The target is aldoketomutase, a protein from the Terrabacteria group; the binder is an antibody Fv, a heavy and a light chain, each numbered sequentially.

Target sequence: MSFKMIHENYNVSDLDKSIKFYNDALDLHEVRRKTTDDFIIAYLSNDSSDFELELTWLKEHPQAYDLGECEFHLAFKADDYKAAHKKHEEMGCICFENPEMGIYFIEDPDGYWLEILP
Starting design, heavy and light chains: VH: QVQLQESGPELVKPGASVKISCKASGYFSVNNGISWVKQSNGKSLEWIGIIKLSNGETNYNQKFKGKATLTVDQASSTAYMQLNSLTSEDSAVYYCVRGHVKSSVNIYWGQGTTLTVSS VL: DIVLTQSPSSIYASLGERVTLTCKASQDISNNLNWFQQKPGKSPKTLIYRASILRDGVPSRFSGGGSGQDYSLTISSLEFEDIGIYYCLQLSNMRMTFGGGTRLEIK

In silico complex, binder last:
Amino acid sequence: MSFKMIHENYNVSDLDKSIKFYNDALDLHEVRRKTTDDFIIAYLSNDSSDFELELTWLKEHPQAYDLGECEFHLAFKADDYKAAHKKHEEMGCICFENPEMGIYFIEDPDGYWLEILP
Amino acid sequence: QVQLQESGPELVKPGASVKISCKASGYFSVNNGISWVKQSNGKSLEWIGIIKLSNGETNYNQKFKGKATLTVDQASSTAYMQLNSLTSEDSAVYYCVRGHVKSSVNIYWGQGTTLTVSS
Amino acid sequence: DIVLTQSPSSIYASLGERVTLTCKASQDISNNLNWFQQKPGKSPKTLIYRASILRDGVPSRFSGGGSGQDYSLTISSLEFEDIGIYYCLQLSNMRMTFGGGTRLEIK
């Protein structure tokens, strides 16, 4: 018996802004969407994985989310780490770096941390 | 690319008020803030205060409370600093400075606004 | 408030010399230290963040070091374009503080 990791969800306050961020920073694009009167879920991915990032917008939660201590992150492997770092530095989205471990983090519009590894 | 564009130089009379703008372009998150810094005599730096672009939350240097008021227009990504009751001691270069308030990364400086208070 | 104390206040050095500036914080700031350069008549330019990480486009002769309360900026081989004033800076808890600056001049 086996289990496959298939998606992670982030609730977001501005769906279009978040989709643009993930497209610009991480080359993710919307692959499907679920729309109801009360919520929208956009599913993002790219050609390198079946894994999807879900962005959920709730009509009844227009304000920013409190992420608590924010002791979680989603990791991405960069095929060109140095070029990725330059891009993210120019974008201004880097939120933390640990050069001794060879990693850094970027932050999306709502404050979710994304780890970038070589 | 992150850029900060300040409003142009100001020449004002003592007792007047002035409002300096700082338009931020490029990406920002809920944790990005705009600080204002006074530079006198080309060296002396004083922090005036900071405002978060996302919600307008402020923190002021006590010295500048009543002198400076910081505001933000989220729709245009523009921060403002109003200086009141101007005297010759307010003549300086004023910088806006963008930074991340949790991790101290991504410090970017505006080009500066020269304020001259002259009778 | 976190007080940043820079030394020396001035450095006169020859081209090609190794130059080191220091910045001492009044408490442990966990490498949340930035260095910036201001050339005469110009706006400040960030050189180093997180104590040791060079901003893209900054020459590799610049390096940062230290931890806790004690930090340094080193120029491995001084060049004419390095003339100016160097400041340390920290931003934490929505409050920014600066060092007093170190003026660097060439003999």

No laboratory measurements stand behind what follows: the structures and the binding outcomes are all computational predictions.

### Trial 1: light I53V/D56G

Both swaps sit in CDR-L2, a binding loop of the light chain. I53 packs against target E97 and P99. D56 packs on target K86 and forms a backbone hydrogen bond to E89, but its negative charge lies close to E89 and E90, which are also negative.

The new design is more likely to bind, by the model, and both swaps are carried forward. V53 keeps the contacts of I53, and G56 keeps the backbone hydrogen bond. Removing like charge beside the two glutamates may help, though the trial can't separate the two swaps.

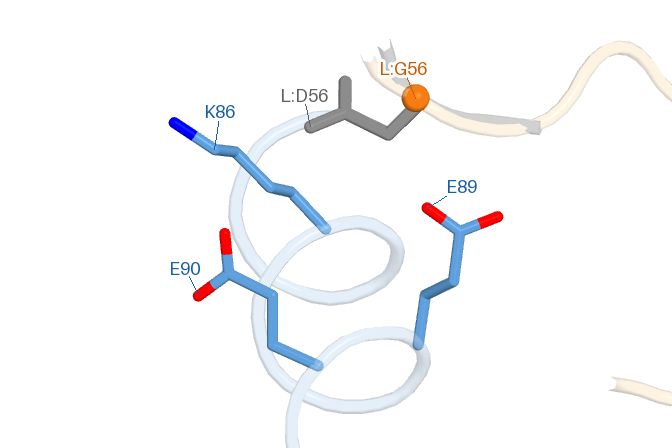
Light D56G near target K86, E89 and E90, with the old side chain gray, the new one orange and the target's residues blue. Each close-up shows one of several predicted models, with close polar atoms joined by dashes; the text goes by what most predictions agree on, which may be fewer bonds.

### Trial 2: heavy F28H/light Y49F

Heavy F28, in CDR-H1, offers its backbone to target K17 through a hydrogen bond. Light Y49, a framework residue, packs on target E89 and E97 and hydrogen-bonds to both with its side chain.

By the model, this pair is much less likely to bind than the best design so far, which stands. Neither new residue is placed with confidence, so their contacts can't be read. One plausible factor is that phenylalanine lacks the hydroxyl tyrosine uses to hydrogen-bond, but F28H may share the blame.

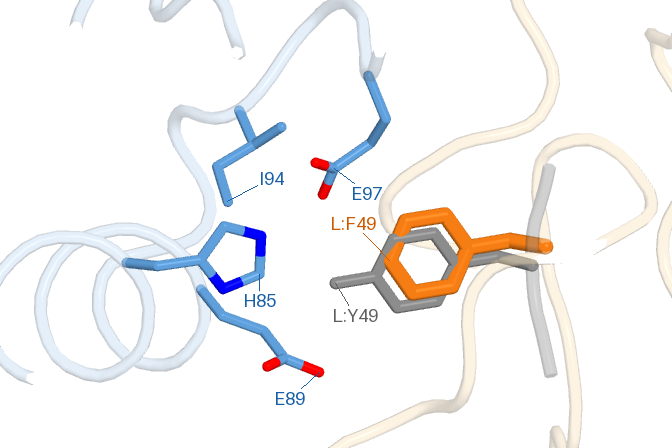
Light Y49F near target H85, E89, I94 and E97.

### Trial 3: heavy V105T

Heavy V105, in CDR-H3, packs on target C95, in a strand. Threonine is close to valine in size but carries a hydroxyl.

The model sees no real difference in binding, and the best design so far is kept. T105 still packs on C95 and adds I94, while light V53 loses its contact with P99. The similar size of the two side chains probably explains why so little changes.

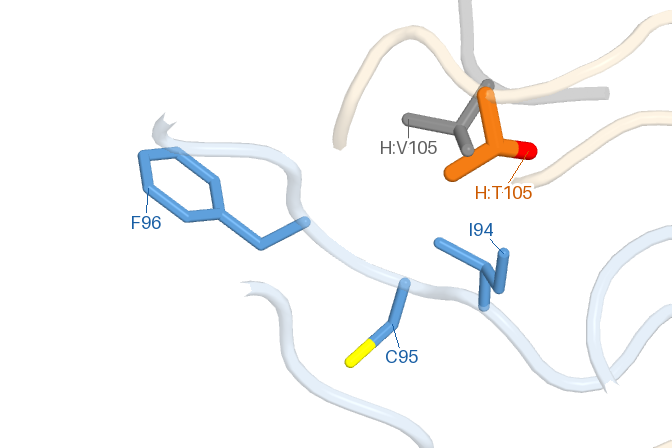
Heavy V105T near target I94, C95 and F96.

### Trial 4: heavy Y27P/Y108G

Heavy Y27, in CDR-H1, packs on target F21, M91, C93, D108 and P109, and its side chain hydrogen-bonds to the backbone of E107 and D108. Heavy Y108, in CDR-H3, hydrogen-bonds to the backbone of E89.

With both tyrosines gone, the design is much less likely to bind, by the model, and isn't adopted. Neither replacement has a confidently predicted position. Proline and glycine can't supply a tyrosine's ring or hydroxyl, which may matter most at the well-connected Y27, but the swaps were made together.

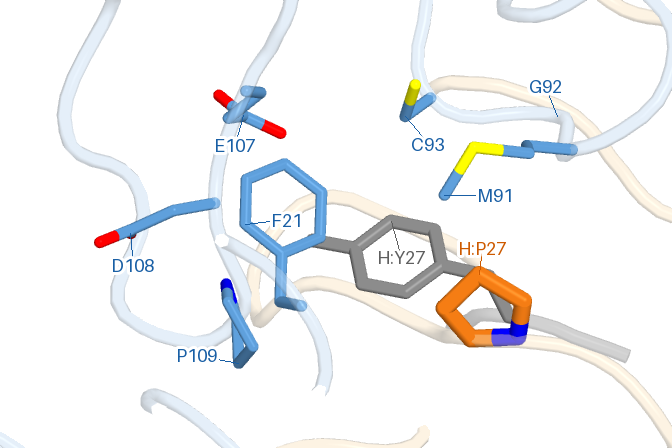
Heavy Y27P near target F21, M91, G92, C93, E107, D108 and P109.

### Trial 5: light R50A

Light R50, in CDR-L2, packs on target F96 and E97, and its side chain hydrogen-bonds to the backbone of E97. Alanine cuts that long, charged side chain down to a methyl group.

This version is much more likely to bind, by the model, and becomes the best design so far. A50 touches only E97, and V53 no longer packs on P99. The design has fewer contacts here, not more, so they don't explain the gain.

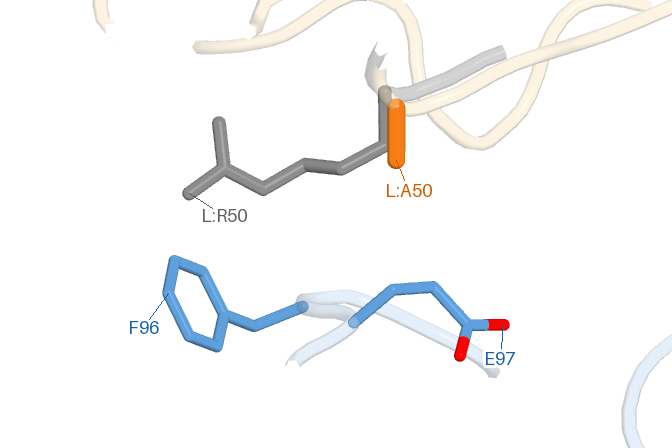
Light R50A near target F96 and E97.

### Trial 6: heavy N106L

Heavy N106, in CDR-H3, packs on target G92, and its side chain hydrogen-bonds to the backbone of G92 and I94. Leucine is greasy and can't make those bonds.

Even so, the design is about as likely to bind as before, by the model, and the swap isn't kept. L106 packs on E89 instead, and neighboring V105 gains I94, while light R55 loses E89. The new packing may roughly offset the lost hydrogen bonds.

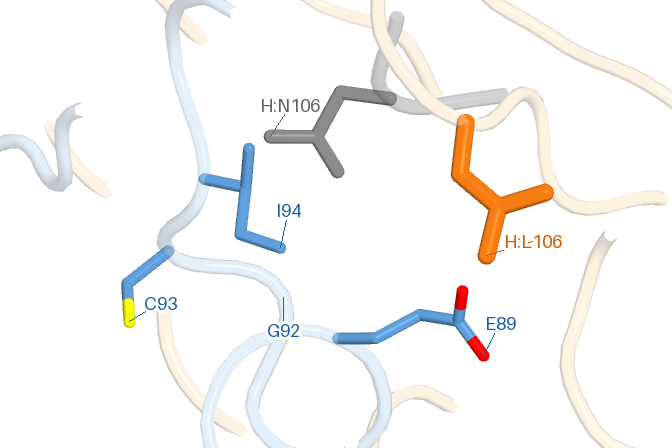
Heavy N106L near target E89, G92, C93 and I94.

### Trial 7: heavy Y27N/N106T

Y27 comes up again, with its broad packing and its hydrogen bonds to the backbone of target E107 and D108. N106, as before, bonds to the backbone of G92 and I94.

The pair is less likely to bind, by the model, so the best design so far stays. N27 holds no steady contact with the target; T106 packs on I94, as V105 now does too. Asparagine is polar but smaller than tyrosine and has no aromatic ring, a likely handicap at 27, though N106T could contribute.

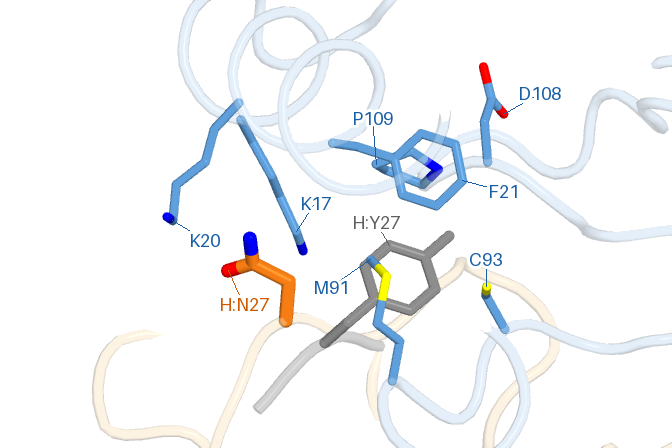
Heavy Y27N near target K17, K20, F21, M91, C93, D108 and P109.

### Trial 8: light Y49L

Here light Y49 is tested alone. It still packs on target E89 and E97 and hydrogen-bonds to both.

With leucine, binding is less likely, by the model, and tyrosine stays. L49 makes no steady contact with the target. Elsewhere there are gains: R55 forms a salt bridge with E89, V53 packs on P99, and heavy H100 packs on C95. They don't make up the difference, perhaps because leucine has no polar group to offer the two glutamates.

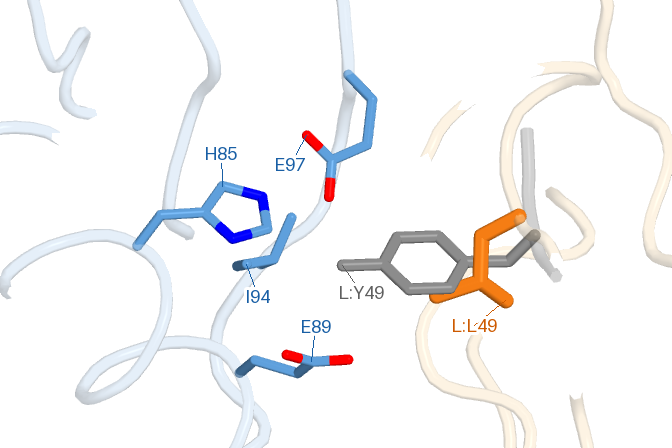
Light Y49L near target H85, E89, I94 and E97.

### Trial 9: heavy S29H

Heavy S29, in CDR-H1, hydrogen-bonds to target E107 and packs on P109. Histidine is much larger and has an aromatic ring.

By the model, the design is much less likely to bind, and S29 remains. H29 does find contacts, packing on C93 and D108 and bonding to the backbone of E107. Meanwhile Y27 loses both of its hydrogen bonds and its packing on D108. The bulkier side chain probably disturbs its neighbor.

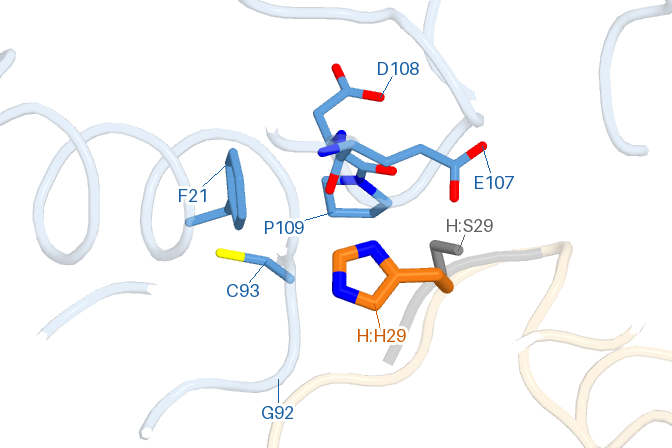
Heavy S29H near target F21, G92, C93, E107, D108 and P109.

### Trial 10: heavy V105Y

V105, which packs on target C95, now gives way to a large aromatic residue with a hydroxyl.

The result is less likely to bind, by the model, and valine is retained. Yet Y105 touches more of the target: C95, F96 and E97, with a hydrogen bond to the backbone of E97. More contacts don't guarantee a better prediction; the extra bulk may carry a cost that the contact list doesn't show.

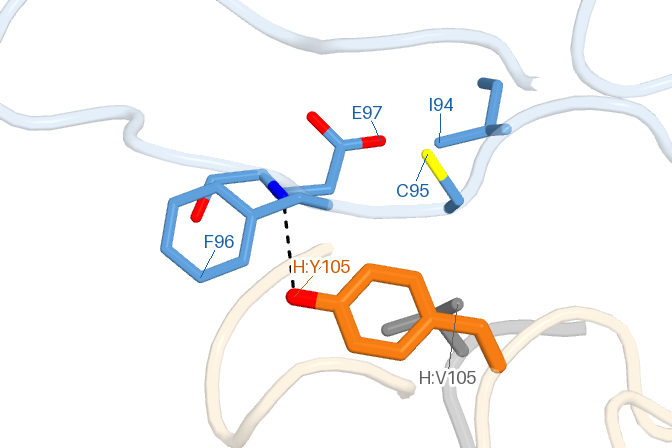
Heavy V105Y near target I94, C95, F96 and E97.

### Trial 11: heavy Y108I

Heavy Y108, near the end of CDR-H3, makes one contact, a side-chain hydrogen bond to the backbone of target E89. Isoleucine can't form it.

Binding is more likely with this swap, by the model, so I108 joins the best design so far. It has no steady contact with the target, and Y27 also stops packing on D108. The contacts don't account for the improvement.

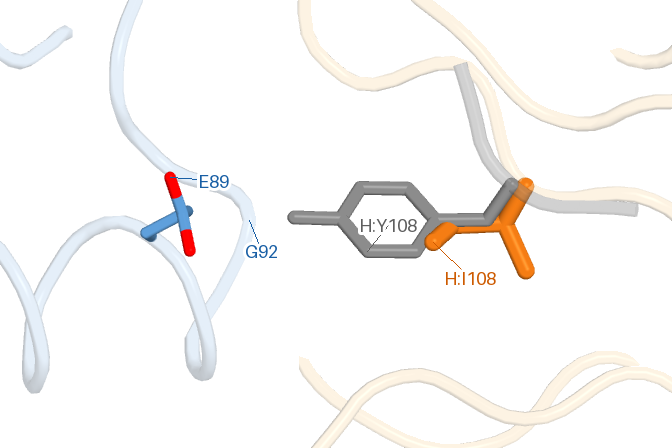
Heavy Y108I near target E89 and G92.

### Trial 12: heavy F28Y/N32S

Both swaps are in CDR-H1. F28 makes its backbone hydrogen bond to target K17, and N32 has no steady contact with the target.

The design is about as likely to bind, by the model, and the best design so far is unchanged. Y28 keeps the backbone bond, S32 touches nothing steadily, and heavy R98 loses its bond to the backbone of G92. Tyrosine resembles phenylalanine in size and aromaticity, which fits the small effect.

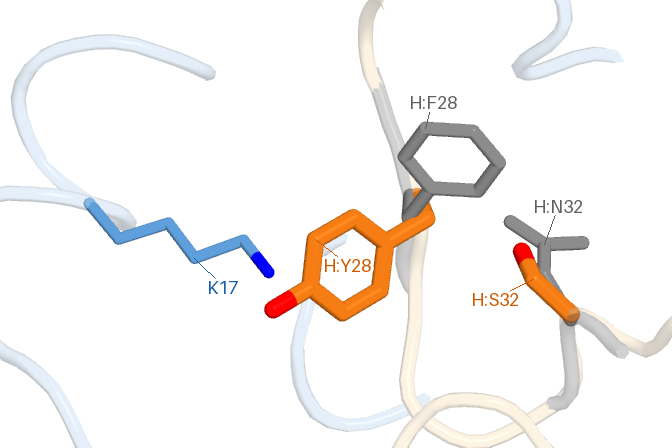
Heavy F28Y/N32S near target K17.

### Trial 13: heavy R98K/light R55V

Heavy R98, in CDR-H3, hydrogen-bonds to the backbone of target G92. Light R55, in CDR-L2, packs on E89.

Together the swaps make binding less likely, by the model, and both arginines stay. K98 has no steady contact, and V55 only grazes E89. Valine gives up a positive charge beside a negative residue, a plausible loss, but the trial can't say which swap matters more.

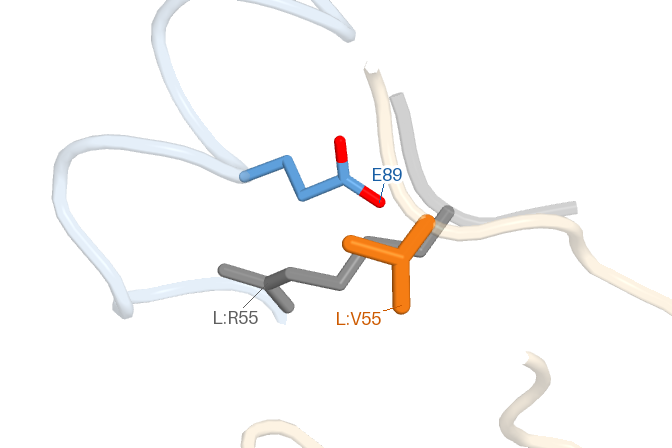
Light R55V near target E89.

### Trial 14: heavy Y27I/V105W

Y27 packs on target F21, M91, C93 and P109 and bonds to the backbone of E107 and D108; V105 packs on C95.

This pair is much less likely to bind, by the model, and isn't adopted. I27 shifts to K17, K20 and F21, while W105 spreads over C95, F96 and E97, and R98 packs on G92. Isoleucine can't replace tyrosine's hydrogen bonds, and tryptophan is far bulkier than valine; either could be responsible.

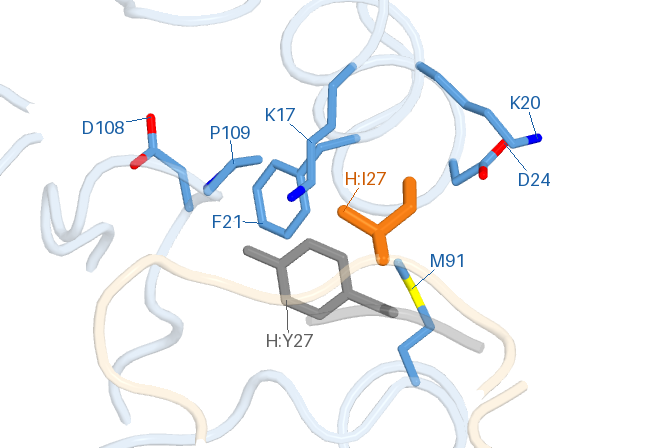
Heavy Y27I near target K17, K20, F21, D24, M91, D108 and P109.

### The final design

The best design overall is the one from trial 11, which combines light I53V, D56G and R50A with heavy Y108I. By the model, it is much more likely to bind than the start.

Final design, heavy and light chains: VH: QVQLQESGPELVKPGASVKISCKASGYFSVNNGISWVKQSNGKSLEWIGIIKLSNGETNYNQKFKGKATLTVDQASSTAYMQLNSLTSEDSAVYYCVRGHVKSSVNIIWGQGTTLTVSS VL: DIVLTQSPSSIYASLGERVTLTCKASQDISNNLNWFQQKPGKSPKTLIYAASVLRGGVPSRFSGGGSGQDYSLTISSLEFEDIGIYYCLQLSNMRMTFGGGTRLEIK

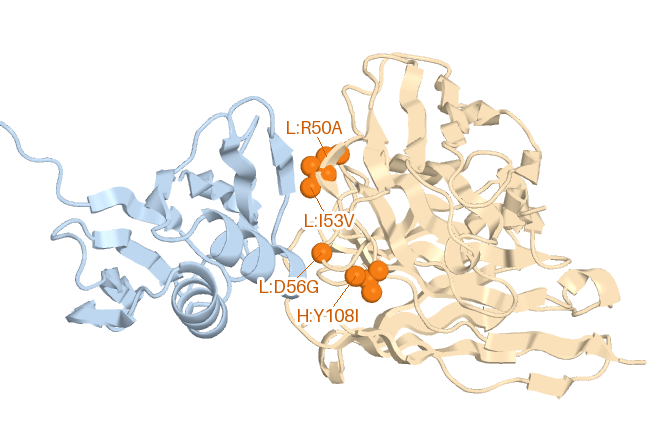
The whole final complex, with the target pale blue, the binder pale orange and the side chains that differ from the start as orange spheres.

### What this target wants from a binder

The predictions favor tyrosine at heavy 27, where a ring packs among F21, M91, C93 and P109 and a hydroxyl reaches the backbone of E107 and D108. Every replacement there did worse, though always alongside another swap. Next to it, position 29 favors small, polar serine over histidine.

Light 49 also favors tyrosine, which can hydrogen-bond to E89 and E97; leucine alone did worse. Heavy 105 favors a small side chain: threonine matched valine, and tyrosine did worse. Heavy 106 tolerates leucine.

Alanine at light 50 and isoleucine at heavy 108 are favored, although both give up hydrogen bonds, so contact counts alone are a poor guide. The site is rich in glutamates, so negative charge near E89 and E90 is best avoided, and the arginines at heavy 98 and light 55 are worth keeping. Those last two lessons are tentative, since each rests on paired swaps.